Biochemist: The target is an Arm DNA-binding domain-containing protein from Bordetella hinzii: MPIQVVPLTDARCRRAAFKLGGKNKLPDGGGLYLELKPNGSKTWRMRYVRPSTGKESTLTFGNYPAVSLAAAREKRAEAERKIAAGQDPDLKAAAPPPPPPPATTACRRTPSR

The starting antibody Fv, numbered sequentially along its heavy (H:) and light (L:) chains, is: VH: QVQLQQPGAEVVKPGASVRLSCKASGYTFTDYFMNWVKQRPGQGLEWIGNIVLRTGRINHNEKFKSKATLTADTSSSTAYMQLSSLTSDDSAVYYCARPTRYIGSFAYWGQGTTLTVSS VL: DVQMTQSPASLSVSVGETVTITCRASENIDDALAWYQQKQGKSPQLLVYAADSLLAGVPSRFSGSGSGTQYSLKINSLQSEDFGSYYCQHSYDRVRTFGSGTKLEIK

Folding the sequences together gives this model.
């Protein structure tokens, strides 16, 4: 059963501030949250499970307010579509397509000389 | 709703093999890994391994590599674990368990199958 | 492989007390840490994921905390239904490792 969260509002994102010893990850749902940092920056993150490995990992979508709440939700939705298709939304972790089979079956013996 | 159905009990003789089943419902079976967990009476939880249902790949705890064989039948949405060369050490409850897309730990568990290896 | 060290192995406490169970990973697991409760004769139940996120329906007296290699589960104002066994587990890589467990008993 997934965690039940009240989705964020833009007002909540704007007013939120880092609290020493407090709660500094503000969830929006579907693994998306706003991370409040001591330096005052607010970063959109999305926790997810890598489809090929099962490893828990996190995407970074950029900083609020340059990345708005609506934009972060769009990025989450795109990542969710890739995950549902079995694709890793993290470009560095995504496996490239397998190379074509080696040309060993097409290899012809060349006479020496 | 997500459900993982396991038989409640199996009784088998030493030296035999047994195939334990875990029938999934309420979701798209191939979208998630299926995990298996062992618990001996009065003991803790041991992860046995999982199967990546989209590809058939197996990840396993090395302790169980030669003991447990993980398979699945996607047409019946059923995962299987075969345990071979059974001894009394294999008497335990065996659970199947499933993560979510953003929770890599096990949000859903079967009820467990109690395996008794008895002469 | 990531090793998980859980302590204590058991606790004997009274209703209303506050308890803390700890779990140490052998390397940074980036908050990929879960806590389970298991009552006798039942399947384990996920309480906390991602180190500090409570699963829906879990009472607010439970809280997870920690980062890096050290993690804790805290139960405030313990209730009679909270007795049972507790396990941590990492999900940092392809494998899963459970802690050895903590049995929480009524004093």
């Amino acid at each position: 059963m997934p965690i039940q969260v009240v989705p964020l509002t833009d007002a909540r994102c704007r007013r939120a501030a880092f609290k020493l010893g407090g709660k500094n990850k503000l969830p929006d749902g579907g693994g998306l949250y706003l991370e409040l940092k001591p330096n005052g920056s607010k970063t959109w993150r999305m926790r997810y499970v890598r489809p090929s490995t099962g490893k828990e990992s996190t995407l970074t979508f950029g900083n609020y307010p340059a990345v708005s709440l609506a934009a972060a939700r769009e990025k989450r939705a795109e990542a969710e579509r890739k995950i549902a298709a079995g694709q890793d939304p993290d470009l560095k972790a995504a496996a490239p397509p397998p190379p074509p089979p080696p040309a060993t079956t097409a290899c012809r013996r060349t006479p020496s000389r | 709703q997500v459900q993982l159905q396991q038989p409640g009990a199996e009784v088998v003789k030493p030296g035999a093999s047994v195939r334990l089943s875990c029938k999934a419902s309420g979701y798209t079976f191939t979208d998630y890994f299926m995990n298996w967990v062992k618990q001996r009476p009065g003991q803790g939880l041991e992860w046995i391994g999982n199967i990546v249902l989209r590809t058939g790949r197996i990840n396993h705890n090395e302790k169980f590599k030669s003991k447990a064989t993980l398979t699945a039948d996607t047409s019946s949405s059923t995962a299987y674990m075969q345990l071979s060369s059974l001894t009394s050490d294999d008497s335990a409850v065996y659970y199947c368990a499933r993560p979510t897309r953003y929770i890599g730990s096990f949000a859903y568990w079967g009820q467990g199958t109690t395996l008794t290896v008895s002469s | 492989d990531v090793q998980m060290t859980q302590s204590p192995a058991s606790l004997s406490v009274s209703v209303g007390e506050t308890v803390t169970i700890t779990c140490r990973a052998s390397e940074n697991i980036d908050d990929a840490l879960a806590w389970y409760q298991q009552k006798q004769g039942k399947s384990p139940q996920l309480l906390v994921y991602a180190a500090d996120s409570l699963l829906a329906g879990v009472p607010s007296r439970f809280s997870g905390s920690g980062s890096g290699t050290q993690y804790s589960l805290k139960i405030n104002s313990l209730q009679s239904e909270d007795f049972g066994s507790y396990y941590c587990q990492h999900s940092y890589d392809r494998v899963r490792t459970f802690g050895s467990g903590t049995k929480l008993e009524i004093k």

Structural biologist: All structures and binding outcomes here are computational predictions, and none has been measured.

Biochemist: The first design combines H:R101→E, H:I103→G, L:S91→A and L:R96→Y. On the target, H:R101 pairs backbones with V49 and rests against I83 and A84, H:I103 grazes V49 and E56, L:S91 hydrogen-bonds to E56, and L:R96 to the G54 backbone. Does this outperform the start?

Structural biologist: No, it is predicted to underperform badly. No reliable bound arrangement emerges, so I cannot describe new contacts or blame any one replacement. The start remains the incumbent.

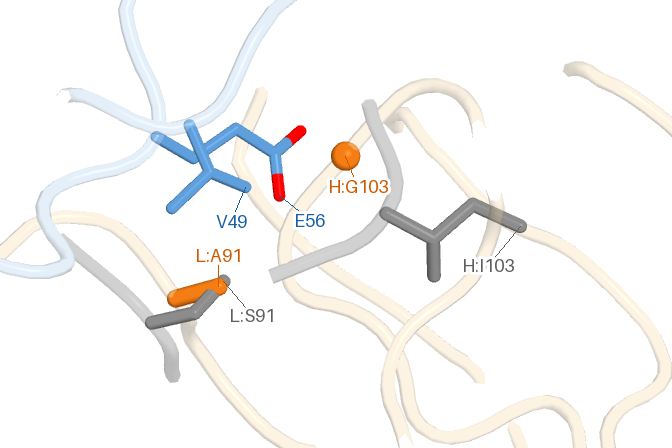
L:S91→A and H:I103→G near target V49 and E56, with old side chains gray, new ones orange and target residues blue. Throughout, dashed lines are the polar contacts of just the one model drawn; a bond that most other predictions lack is treated as absent in the text.

Biochemist: Would H:R54→K, H:R101→E, H:I103→N and L:D31→G tighten or loosen the grip? H:R54 touches target G86 and hydrogen-bonds to the A84 backbone, while L:D31 forms a salt bridge with K25.

Structural biologist: Loosen it greatly, by prediction, again without a trustworthy pose. Both designs put glutamate beside the target's nonpolar I83 and A84, which may be costly, but both also replace H:I103, and this one removes a salt-bridge partner.

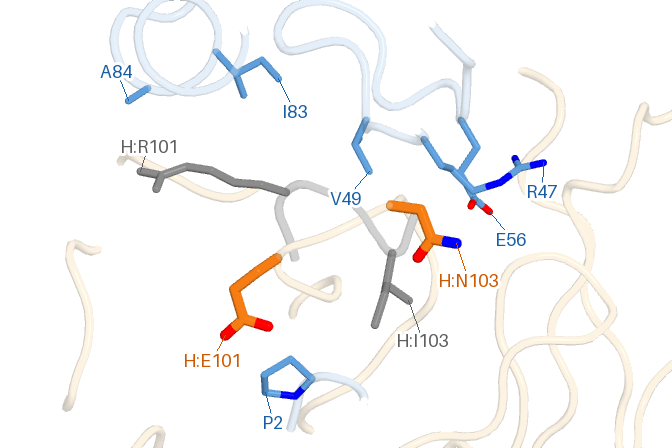
H:R101→E and H:I103→N laid onto the earlier pose, near target V49, E56, I83 and A84.

Biochemist: Suppose we swap in L:S53→N, in CDR-L2, where the serine has no stable contact. Is that an upgrade?

Structural biologist: Yes, a predicted upgrade, and it becomes the incumbent. The asparagine only brushes target K23 and P27, but neighboring L:D52 gains a salt bridge with K23. The benefit may therefore be indirect, through settling the loop beside that lysine.

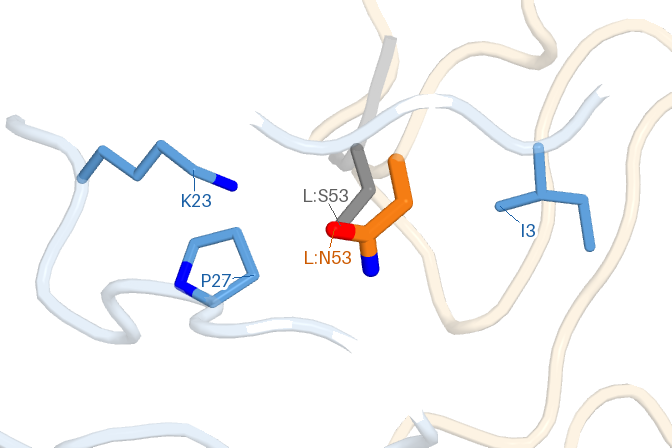
L:S53→N with target I3, K23 and P27.

Biochemist: In CDR-H2, H:V52 just reaches target P51 and S52. Is it correct that H:V52→L outperforms the incumbent?

Structural biologist: No, predicted performance is on par, so valine stays. The longer leucine packs against P51 and the pose moves. H:F33 trades target T53 for V49, H:T55 meets G86, and H:N59 hydrogen-bonds to the T53 backbone, all without a net advantage.

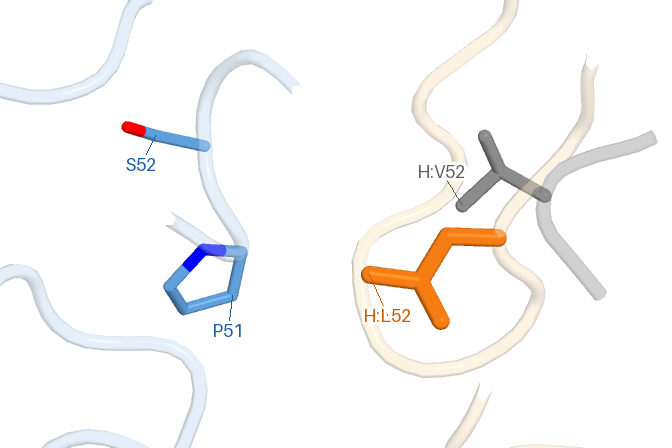
H:V52→L beside target P51 and S52.

Biochemist: Next come H:F33→L, H:R54→V, L:A32→N and L:Y92→S. H:F33 covers target P51, T53 and G54, H:R54 lies against G86, L:A32 against E56, and L:Y92 skims K55 and E56. Tighter or looser?

Structural biologist: Much looser in the model. H:L33 keeps only G54, H:V54 hardly reaches P51 and G86, L:N32 still meets E56, and L:S92 grazes K55. The pose shifts, breaking the backbone hydrogen bonds from L:D30 to R47 and L:S91 to E56. Shrinking three large side chains plausibly removes support for that register.

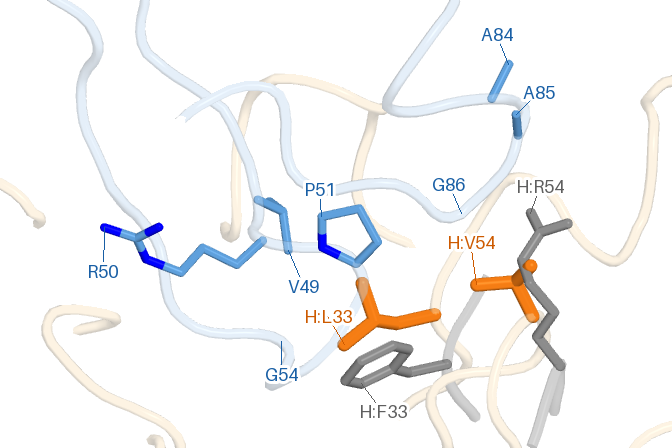
H:F33→L and H:R54→V near target P51, G54 and G86.

Biochemist: Would H:R101→L alone be an upgrade? That is the CDR-H3 arginine lying against target V49, I83 and A84.

Structural biologist: More of a wash, as computed, and it is not kept. Leucine preserves the backbone bond to V49 and the packing on I83, though not A84. This suggests the site uses arginine's hydrocarbon stem and can do without its charge.

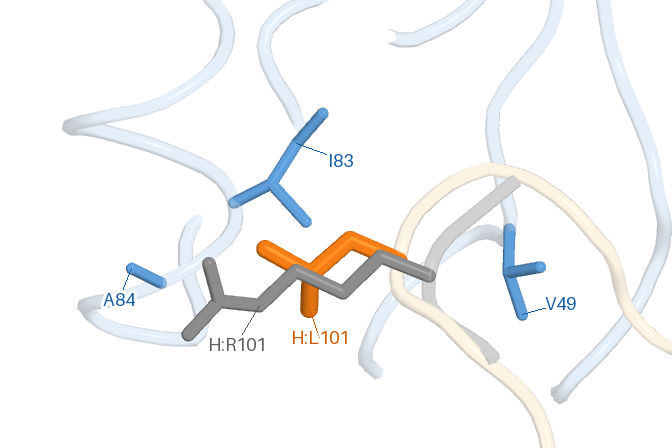
H:R101→L with target V49, I83 and A84.

Biochemist: Now H:R101→L comes with H:Y102→F, H:A107→I and L:R94→G. H:Y102 sits on target G30 and G31, H:A107 has no lasting contact, and L:R94 leans on T53. Does this outperform the incumbent?

Structural biologist: It is predicted to, and all four carry forward. In a shifted pose, H:L101 retains the arginine's contacts, H:F102 adds M46, Y48 and E80, and H:I107 reaches P2 and I3. L:G94 only skims T53 through K55, while H:R54 gains A85 and H:R57 bonds to the S52 backbone. Broader nonpolar packing may explain the gain, but no single replacement can claim it.

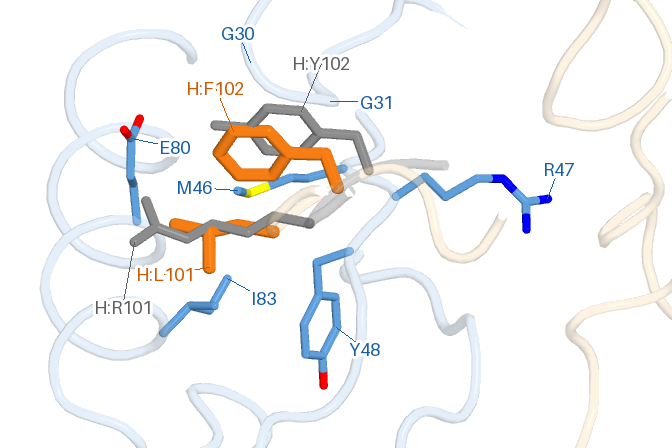
H:Y102→F and H:R101→L among target G30, G31, M46, Y48, E80 and I83.

Biochemist: H:R54 now hydrogen-bonds to the target's A84 backbone and touches A85. Would H:R54→K tighten or loosen the grip?

Structural biologist: Neither, the prediction suggests, so arginine stays. Lysine keeps both contacts and adds G86. Either long, positive side chain seems able to serve the exposed backbone at this helix end.

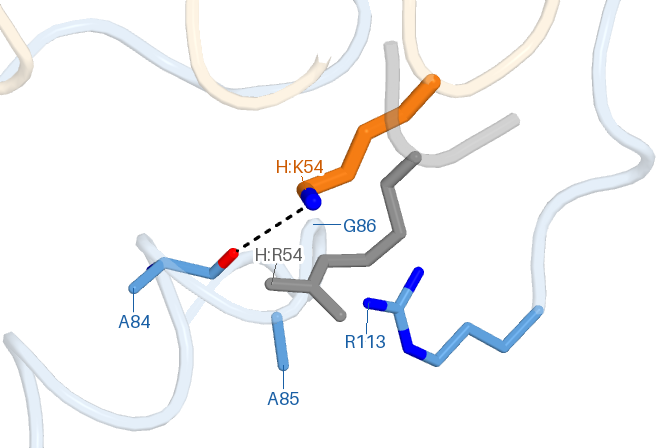
H:R54→K beside target A84, A85 and G86.

Biochemist: Suppose we try L:L55→R, where the leucine packs against target I3. An upgrade?

Structural biologist: No, a predicted wash, and the incumbent holds. The pose adjusts, and arginine lies against M1 and hydrogen-bonds to its backbone. It apparently exchanges one hold on the target's N-terminus for another of similar worth.

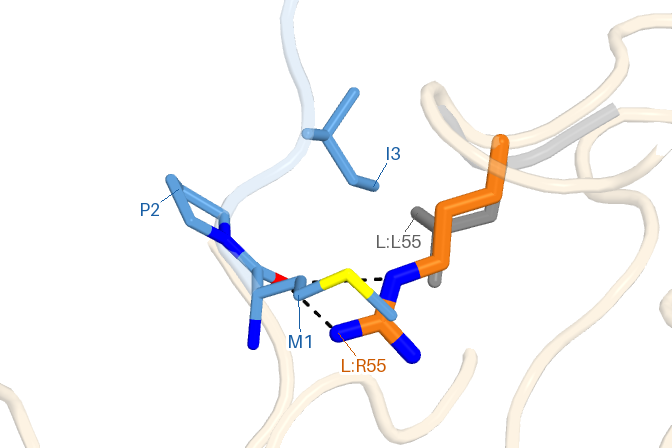
L:L55→R near target M1, P2 and I3.

Biochemist: Consider H:R54→Y, H:I107→W, H:Y108→F and L:D30→W. On the target, H:R54 holds A84 and A85, H:I107 touches P2 and I3, H:Y108 touches P2, and L:D30 bonds through its backbone to R47. Does this beat the incumbent?

Structural biologist: No, it falls far short in the prediction. H:Y54 contacts A85, G86 and R109 but lacks the A84 hydrogen bond, and H:W107 keeps only I3. The other two retain their contacts. As the pose moves, H:L101 loses A84 and H:I103 trades I3 for R47, so the added bulk may be displacing CDR-H3.

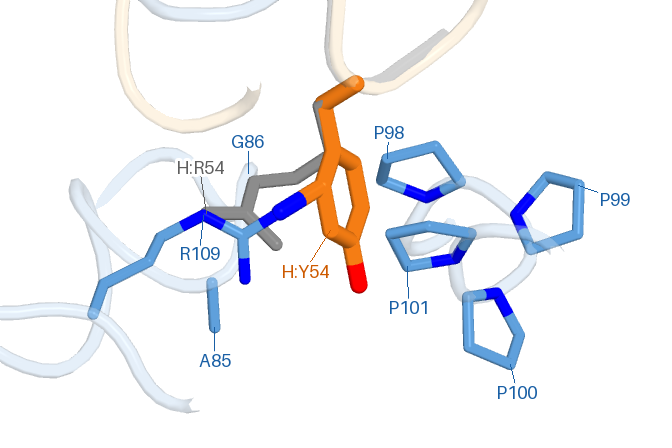
H:R54→Y, with the old binder laid onto the new pose, near target A85, G86 and R109.

Biochemist: What about L:D30→S, L:D31→S, L:A32→G and L:S91→D? The old residues hold target R47, K25 and, for the last two, E56. Tighter or looser?

Structural biologist: Far looser, computationally, with no dependable pose. Electrostatics offers a possible reason: the design removes acids near the target's lysine and arginine, and adds one beside its glutamate.

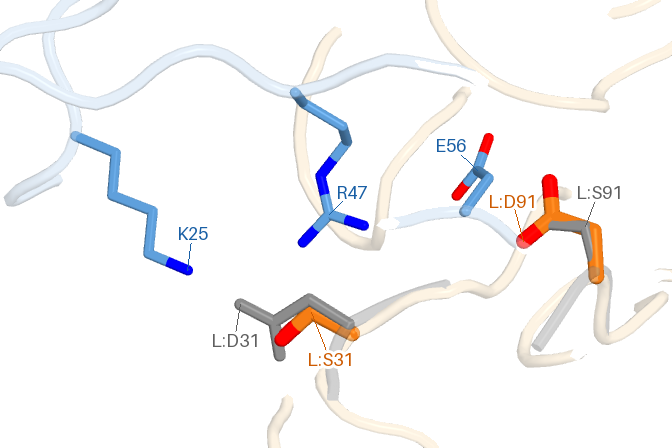
L:S91→D and L:D31→S laid onto the earlier pose, near target K25, R47 and E56.

Biochemist: Suppose H:V52→L goes into the present incumbent, whose valine still only grazes target P51 and S52. Is that an upgrade?

Structural biologist: Yes, this time it is a predicted upgrade, and it is kept. Leucine packs on P51, and H:T55 gains P51 and G86. H:R57 exchanges its S52 hydrogen bond for packing, while L:S91 loses its packing on E56. The same replacement made no difference earlier, so its value seems to depend on the four introduced since.

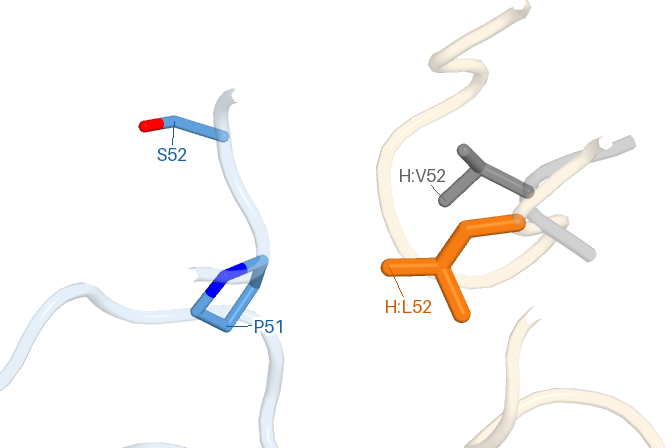
H:V52→L in the later background, beside target P51 and S52.

Biochemist: Next are H:I107→L, H:Y108→R, L:L55→F and L:R96→F. H:I107 brushes target M1 and I3, H:Y108 packs on M1 and bonds to its backbone, L:L55 touches I3, and L:R96 bonds to the G54 backbone. Does this outperform the incumbent?

Structural biologist: No, it is expected to do much worse. H:L107 and L:F55 both pack on I3, but H:R108 finds no steady partner, and L:F96 cannot hydrogen-bond to G54. H:T55 also loses P51 and G86, and H:F102 its backbone bond with Y48. Losing several anchors together probably outweighs the packing.

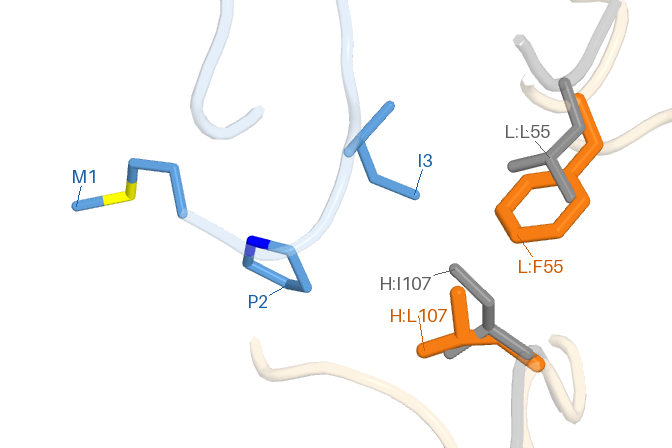
H:I107→L and L:L55→F near target M1, P2 and I3.

Biochemist: H:F102 contacts target G30, G31, M46 and E80, besides pairing backbones with Y48. Would H:F102→L tighten or loosen the grip?

Structural biologist: Loosen it sharply, the model says. Leucine packs only on G30 and Y48, and L:N53 loses a hydrogen bond to K23, although L:S91 regains packing on E56. As this is a lone replacement, I infer that hydrophobicity is not enough here. A broad, flat ring seems needed to lie across the glycines and reach E80.

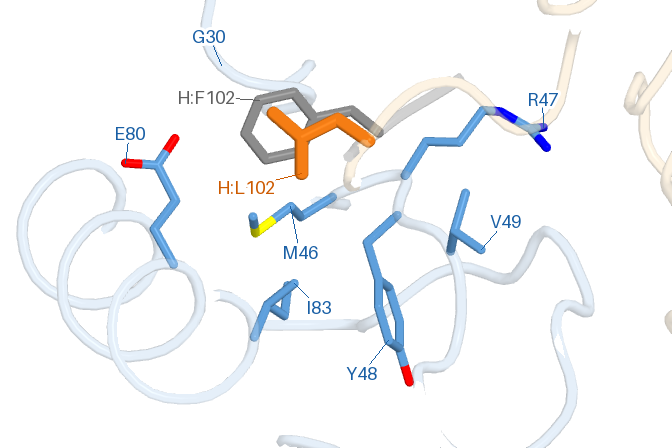
H:F102→L among target G30, M46, Y48 and E80.

Biochemist: Would H:I58→L be an upgrade? This CDR-H2 isoleucine makes no consistent contact.

Structural biologist: More of a wash in the prediction, so isoleucine stays. Leucine merely brushes P98 and P101 in the target's proline-rich tail, probably too lightly to matter.

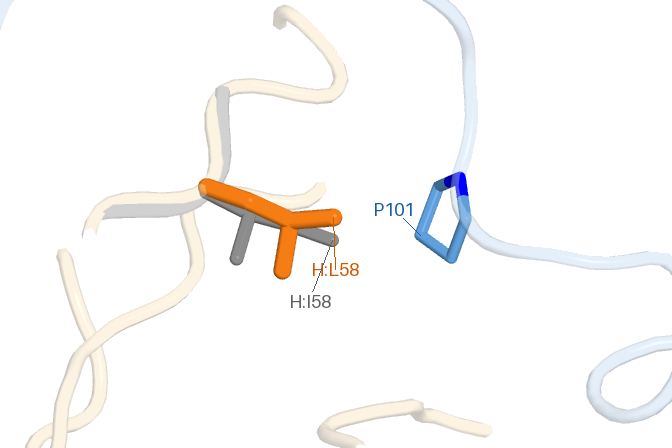
H:I58→L, with the old binder laid onto the new pose, near target P101.

Biochemist: H:F102→Y restores the original residue at the site by target G30, G31, M46, Y48 and E80. Does it outperform the incumbent?

Structural biologist: No, computed performance is on par, and phenylalanine stays. Tyrosine covers G30, G31 and E80, though without the M46 contact or the Y48 backbone bond. That supports the ring as the important feature, and suggests that dropping the hydroxyl does not by itself explain the earlier gain.

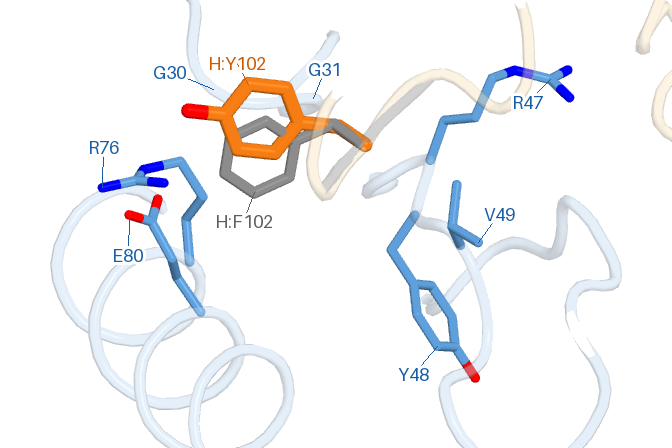
H:F102→Y with target G30, G31, Y48 and E80.

Biochemist: Take H:L52→I, H:N59→F, L:Y49→H and L:D93→Q. H:L52 packs on target P51, H:N59 bonds to the T53 backbone, the framework residue L:Y49 rests on I3, and L:D93 grazes K55. Tighter or looser?

Structural biologist: Considerably looser, by prediction. In a shifted pose, H:I52 leaves P51 for S52 and T53, H:F59 touches T53 without the hydrogen bond, and L:H49 lets go of I3. L:Q93 still grazes K55. H:T55 loses P51 and G86 and H:R57 loses S52, so a disturbed CDR-H2 fit is a likely contributor.

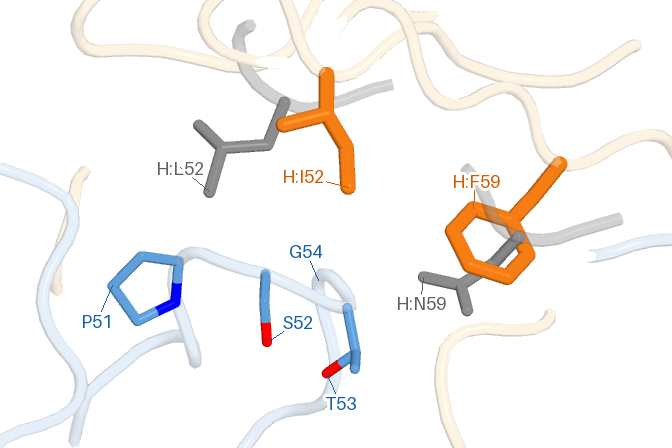
H:L52→I and H:N59→F along target P51, S52, T53 and G54.

Biochemist: Suppose the noncontacting H:I58 is shortened, with H:I58→V. An upgrade?

Structural biologist: No, another predicted wash, and it is not kept. Valine has no stable contact either, consistent with a position that contributes little to the interface.

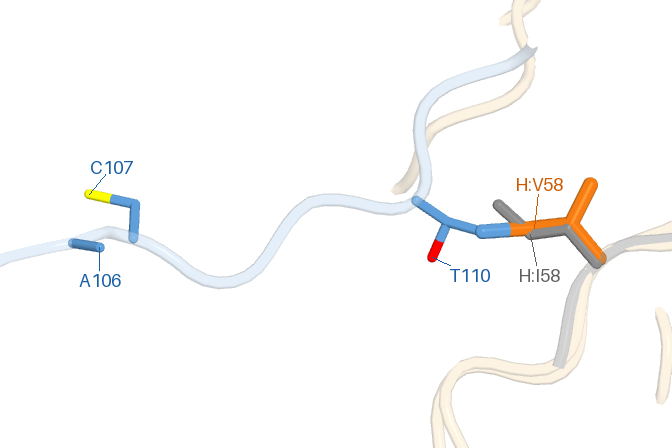
H:I58→V with target A106, C107 and T110.

Biochemist: Which design comes out best overall?

Structural biologist: The incumbent carrying H:V52→L, H:R101→L, H:Y102→F, H:A107→I, L:S53→N and L:R94→G. It is predicted to bind far better than the start, with a confidently modelled interface.

Its sequence is: VH: QVQLQQPGAEVVKPGASVRLSCKASGYTFTDYFMNWVKQRPGQGLEWIGNILLRTGRINHNEKFKSKATLTADTSSSTAYMQLSSLTSDDSAVYYCARPTLFIGSFIYWGQGTTLTVSS VL: DVQMTQSPASLSVSVGETVTITCRASENIDDALAWYQQKQGKSPQLLVYAADNLLAGVPSRFSGSGSGTQYSLKINSLQSEDFGSYYCQHSYDGVRTFGSGTKLEIK

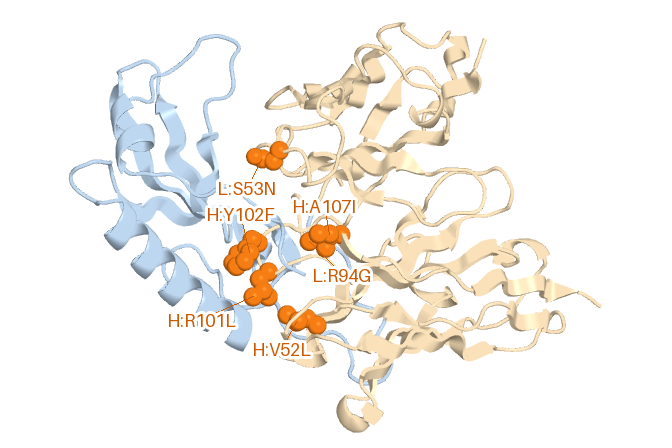
The final complex, with the target pale blue, the binder pale orange and side chains that differ from the start as orange spheres.

Biochemist: So what does this target want from a binder?

Structural biologist: The predictions favor a CDR-H3 that pairs backbones with target Y48 and V49. The clearest preference is an aromatic ring at H:102, either phenylalanine or tyrosine, over G30, G31 and E80. H:101 suits a hydrocarbon stretch against I83 and A84. In that setting, leucine at H:52 is favored against P51, and H:54 takes arginine or lysine.

On the light chain, they favor asparagine at L:53 and aspartates at L:31 and L:52, facing target K25 and K23. The best design also keeps L:S91 and L:R96 hydrogen-bonded to E56 and G54, with H:Y108, L:Y49 and L:L55 covering the target's N-terminus.

They argue against leucine at H:102. More tentatively, since these changes only appear in groups, they discourage acids at H:101 or L:91, shrinking H:F33, removing the CDR-L1 acids, and replacing hydrogen-bonding side chains at H:54, H:59 or L:96 with aromatic rings.